Client: The target is a cupin domain-containing protein: MSNIQNPAAVLTRSIEAEVLSASGVTLLADVPDTNGHLTSHRSIFKPGKEGAPPHLHHEAAELFFVLDGSLRVLTGDNITTLEPGDFLVVPPNTPHAFEAAGDHDTEVLFVLTHAKPRFGYYRLLESVYRGETDPAELGRTSDRYDNHYVESPTWQNR

The starting design is an 87-residue minibinder: MELELDRELDELGNGWVFYSEDGFVLVFPTRVDEDEEYYAVLARYKGDLLFFAYEVESEEDLEEIKENAREIAEELLEELKEEARER

Where does it sit?

Consultant: The structures and effects here are all computed, not measured by experiment. The binder's sheet covers a hydrophobic face formed by target L63, F65, L67, F87 and V89. Binder strand 5 pairs with the target strand at V10 and T12, and binder helix 1 lies along the target's N-terminal stretch. Each variant is compared with the reference, meaning the best design so far.

Client: Binder F28, in strand 3, rests against target L63 and T113. Is the F28L variant a tighter or a looser binder than the start?

Consultant: Looser, by prediction. The variant cannot be placed reliably, so its contacts are unknown. Leucine is still hydrophobic, but probably fills this space less well than the ring.

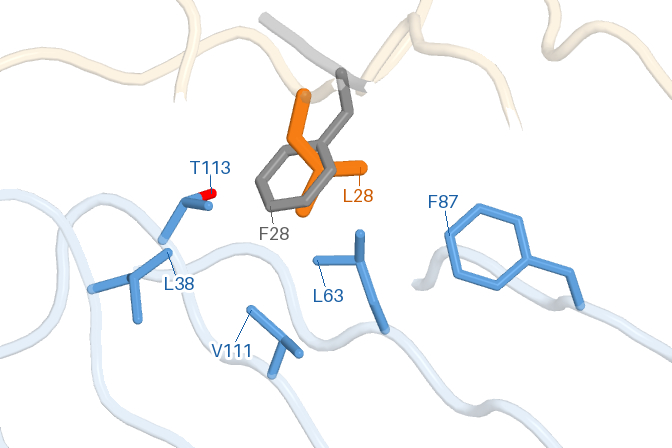
F28L near target L63 and T113, with the old side chain gray, the new one orange and target residues blue. In every panel, a dashed line is a polar contact in that particular model; some don't hold up in repeat predictions, and the text doesn't count them.

Client: Binder E11, in a loop, touches target P91. What does E11I do to the strength of the complex?

Consultant: Nothing notable is predicted. Isoleucine meets target V89 instead, while binder Y54 and I65 lose touch with target I4. The changes may simply balance, and the substitution is not kept.

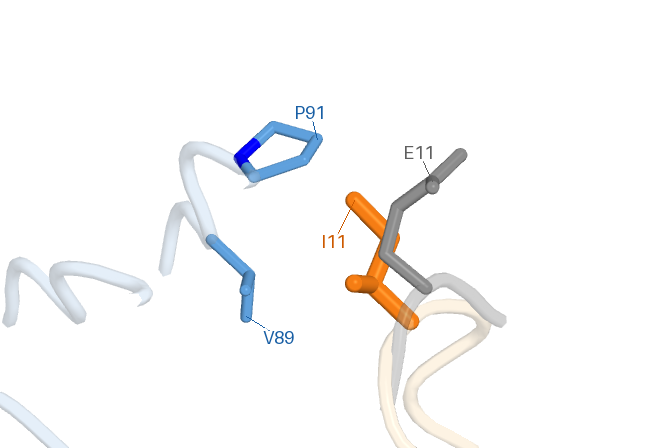
E11I with target V89 and P91.

Client: Binder R7 in strand 1 has no steady partner, loop residue K46 grazes target S14, and D61 in helix 1 contacts target I4. What's the likely effect of R7W, K46Y and D61Y together?

Consultant: Likely a loss in binding, with no dependable placement. Three charged side chains become bulky aromatics at once, so the blame cannot be assigned to any one.

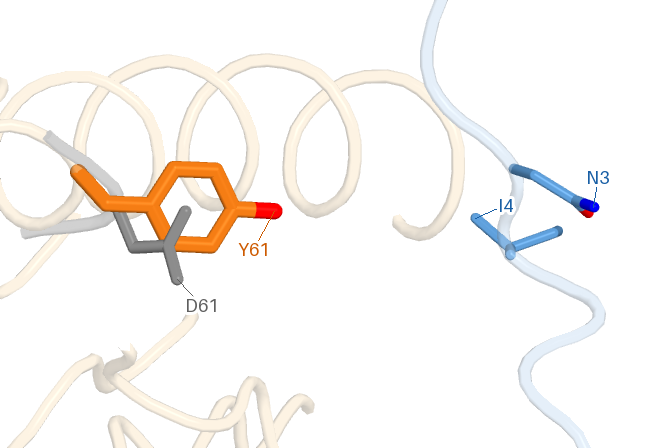
D61Y with target N3 and I4.

Client: Binder F51, in strand 5, pairs its backbone with target V10 and nestles among V10, T34, H37 and L38. Is F51N a stronger or weaker binder than the reference?

Consultant: Far weaker in the predictions, which give no trustworthy arrangement. Asparagine could make the same backbone hydrogen bond, so the likely cost is replacing a large, well-surrounded ring with a small polar group.

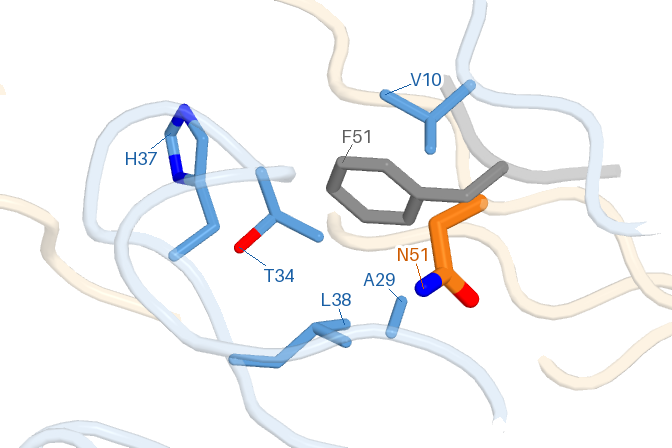
F51N laid onto the earlier design's pose, with target V10, T34, H37 and L38.

Client: Back to binder R7, which lacks a steady contact. Does R7E alone bind more tightly or more loosely?

Consultant: More loosely, as modelled, and its position is uncertain. The contacts don't explain this, though a new negative charge might be repelled by nearby target D86.

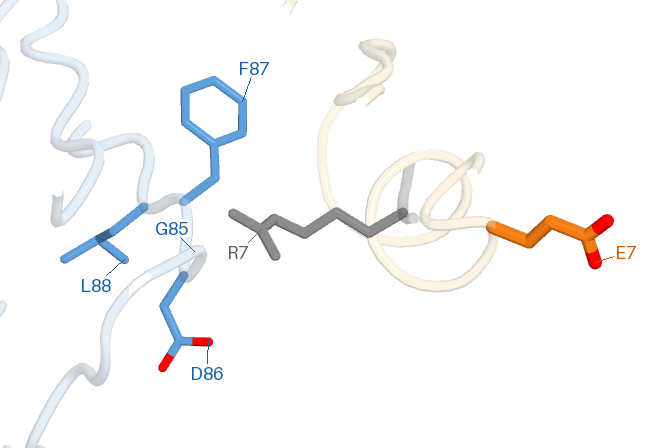
R7E with target G85, D86 and F87.

Client: Binder E64, in helix 1, touches and hydrogen-bonds to target S2. What does E64L do to the complex?

Consultant: Its computed strength hardly changes. Leucine finds no lasting partner, while binder R7 gains a salt bridge to target D86. The S2 bond appears dispensable or compensated for, and the start remains the reference.

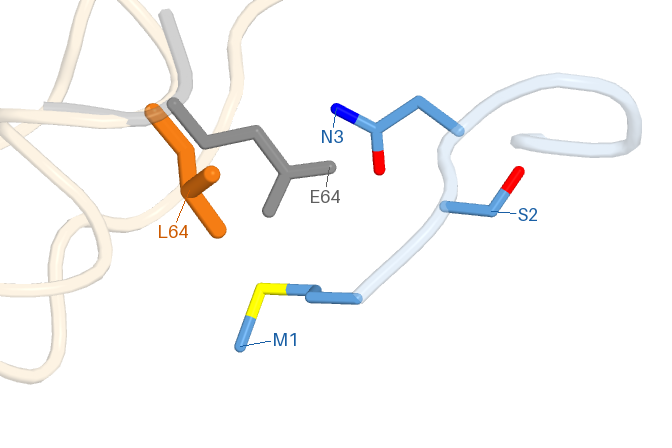
E64L with target M1, S2 and N3.

Client: Binder R87, at the C-terminus, lies against target R13, putting two positive charges together. What's the likely effect of R87W?

Consultant: Likely no real change. Tryptophan contacts target I15 instead, and binder F52 picks up target N6. Removing the like charge seems to bring little, perhaps because a chain end can easily adjust. R87 stays.

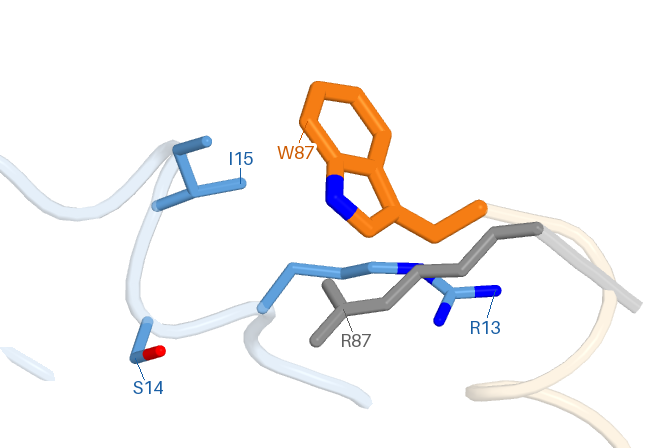
R87W with target R13, S14 and I15.

Client: Binder D48, in strand 5, touches target R13 and hydrogen-bonds to both the backbone and side chain of target S14. Is D48H stronger or weaker?

Consultant: It is predicted to be much weaker, with no reliable bound structure. A compact carboxylate can accept both hydrogen bonds and suits the positive neighbourhood. The larger, mostly neutral histidine probably cannot reproduce that fit.

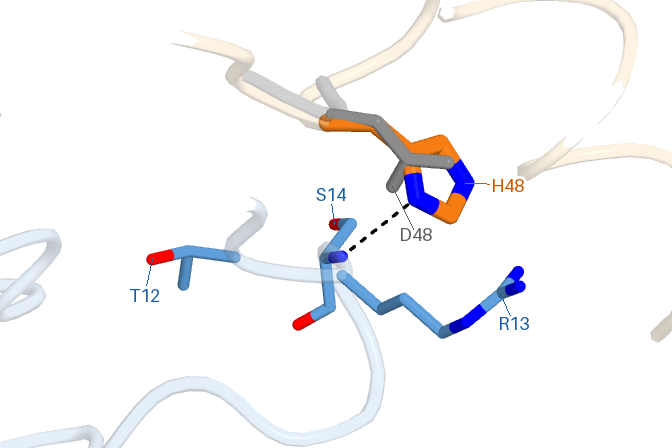
D48H with target T12, R13 and S14.

Client: Binder E83, in helix 1, leans on target L11 and makes both a salt bridge and a backbone hydrogen bond to target R13. Is E83L tighter or looser?

Consultant: Far tighter by prediction, and it becomes the reference. Leucine keeps the L11 contact and the backbone bond. The salt bridge goes, as do the contacts of binder Y54 and I65 with target I4. Presumably a nonpolar neighbour for L11 is worth more than the charge pair, since shielding a carboxylate from water is costly.

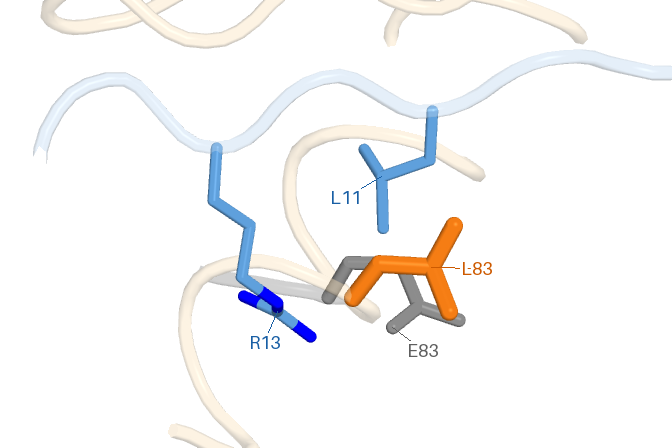
E83L with target L11 and R13.

Client: With L83 in place, binder F52 in strand 5 touches target N6 and A9. What does F52R do to the complex?

Consultant: It is expected to strengthen it, and is carried forward. Arginine keeps both contacts, reaches target P7 and hydrogen-bonds to its backbone. Binder Y54 also meets P7. This target loop seems to suit a long side chain whose tip can donate to a carbonyl.

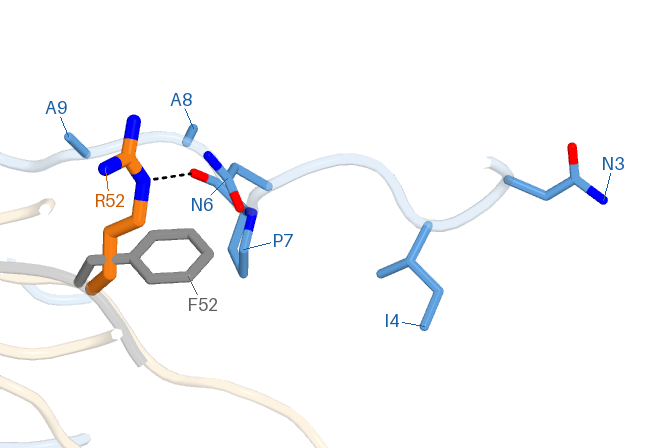
F52R with target N6, P7 and A9.

Client: Binder Y19, in strand 2, contacts target F65 and G85 and hydrogen-bonds to the G85 backbone. What's the likely effect of Y19R?

Consultant: Likely a gain in binding, so it joins the reference. Arginine keeps the G85 contact and bond, though it loses F65 in this model. No added contact explains the gain, but the positive charge may suit the carbonyl and neighbouring target D86.

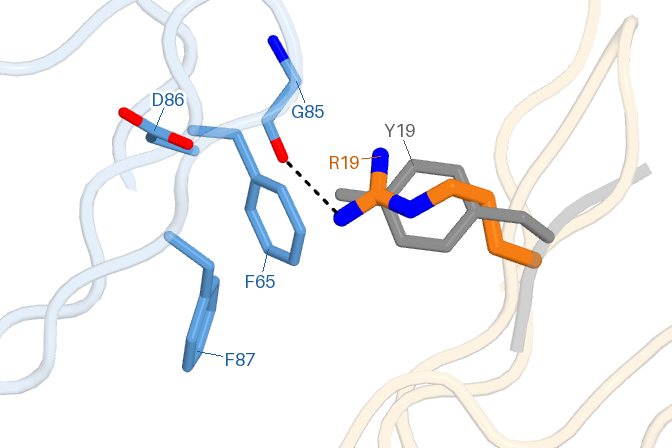
Y19R with target F65, G85 and D86.

Client: Binder L9 in strand 1 touches target F87, loop residue D10 has no regular partner, and T30 in strand 3 hydrogen-bonds to target H37. Is a variant with L9F, D10E and T30I stronger or weaker?

Consultant: Stronger, as computed, and all three are kept. F9 spans target F87 and V89, E10 stays unengaged, and I30 trades the hydrogen bond for packing against target H37 and T113. Binder F24 gains target L67, and the binder R31 backbone bonds to target H114, while binder V32 and L42 lose target H37 and V111, respectively. Broader hydrophobic coverage is a plausible cause, but no substitution can be credited alone.

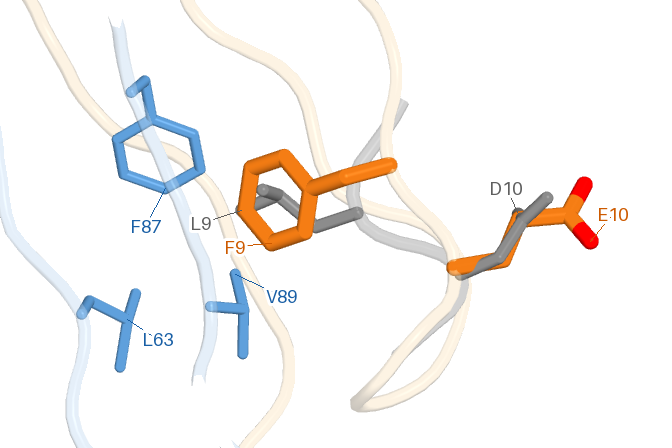
L9F and D10E with target L63, F87 and V89.

Client: In this reference, binder R19 touches target F65 as well as G85, and still bonds to the G85 backbone. Is R19P tighter or looser?

Consultant: Looser, the predictions say. Proline makes no consistent target contact. It cannot donate the bond that both tyrosine and arginine offer, and it may also distort strand 2.

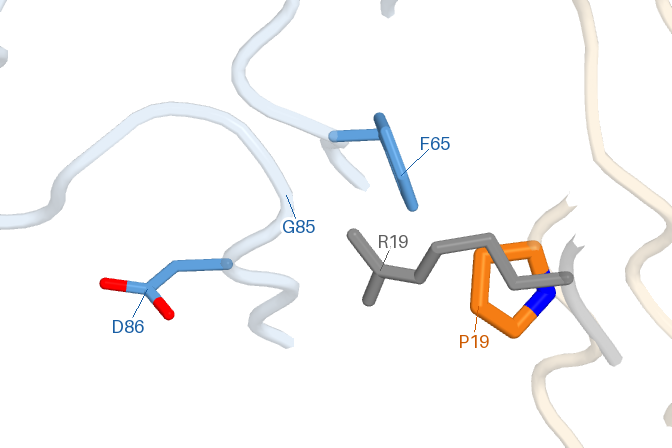
R19P with target F65, G85 and D86.

Client: Binder F24, in strand 3, sits among target F65, L67 and L109. What does F24Y do to the complex?

Consultant: It weakens the modelled binding. Tyrosine keeps the same partners, and binder L42 gains target L38, so lost contacts are not the explanation. The hydroxyl may be poorly accommodated in such nonpolar surroundings.

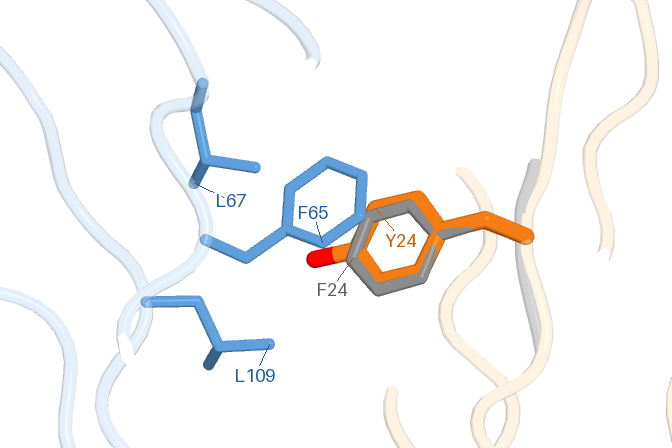
F24Y with target F65, L67 and L109.

Client: Binder R7 now lies against target F87 and hydrogen-bonds to its backbone. What's the likely effect of R7Y?

Consultant: Likely little change in binding, so R7 stays. Tyrosine retains the F87 contact without the hydrogen bond. Either that bond contributes little or the ring makes up for it.

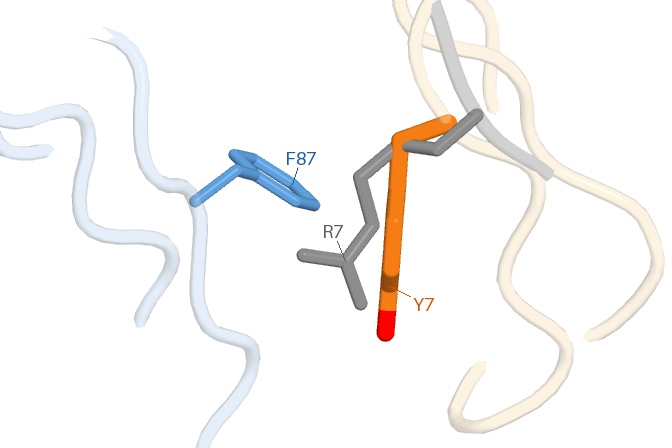
R7Y with target F87.

Client: Which design ranks best overall?

Consultant: The one carrying L9F, D10E, Y19R, T30I, F52R and E83L. It is predicted to bind far better than the start, with a confidently modelled interface.

Its sequence is: MELELDREFEELGNGWVFRSEDGFVLVFPIRVDEDEEYYAVLARYKGDLLFRAYEVESEEDLEEIKENAREIAEELLEELKELARER

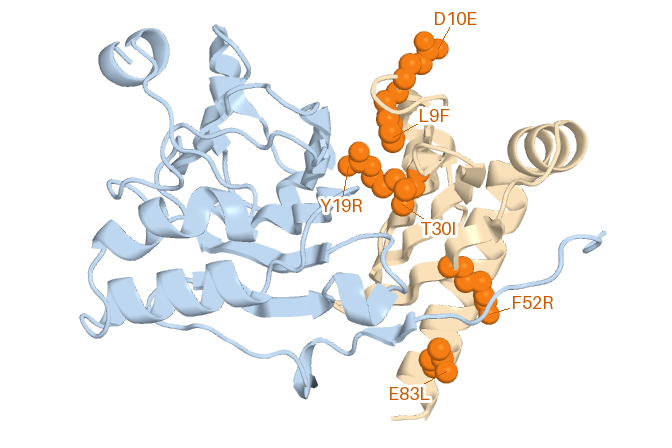
The final complex, with the target pale blue, the binder pale orange and side chains that differ from the start as orange spheres.

Client: So what does this target want from a binder?

Consultant: The predictions favor a paired edge strand backed by a hydrophobic sheet. In strand 5, binder L49 and F51 bond to the backbone of target T12 and V10. The ring of F51 and the carboxylate of D48, facing target S14, appear especially important, since replacing them brings the largest losses. Across the sheet, phenylalanine is favored at binder 24 and 28, while F9 and I30 have support only as part of a combined change.

Around that core, the predictions favor leucine at binder 83 beside target L11, even at the price of a salt bridge, and arginines at binder 19 and 52 that reach the backbone of target G85 and P7. Binder 11, 64 and 87 tolerate the hydrophobic replacements tried, without benefit.

They disfavor shrinking the rings at binder 28 and 51, adding a hydroxyl at 24, and placing histidine at 48, proline at 19 or glutamate at 7.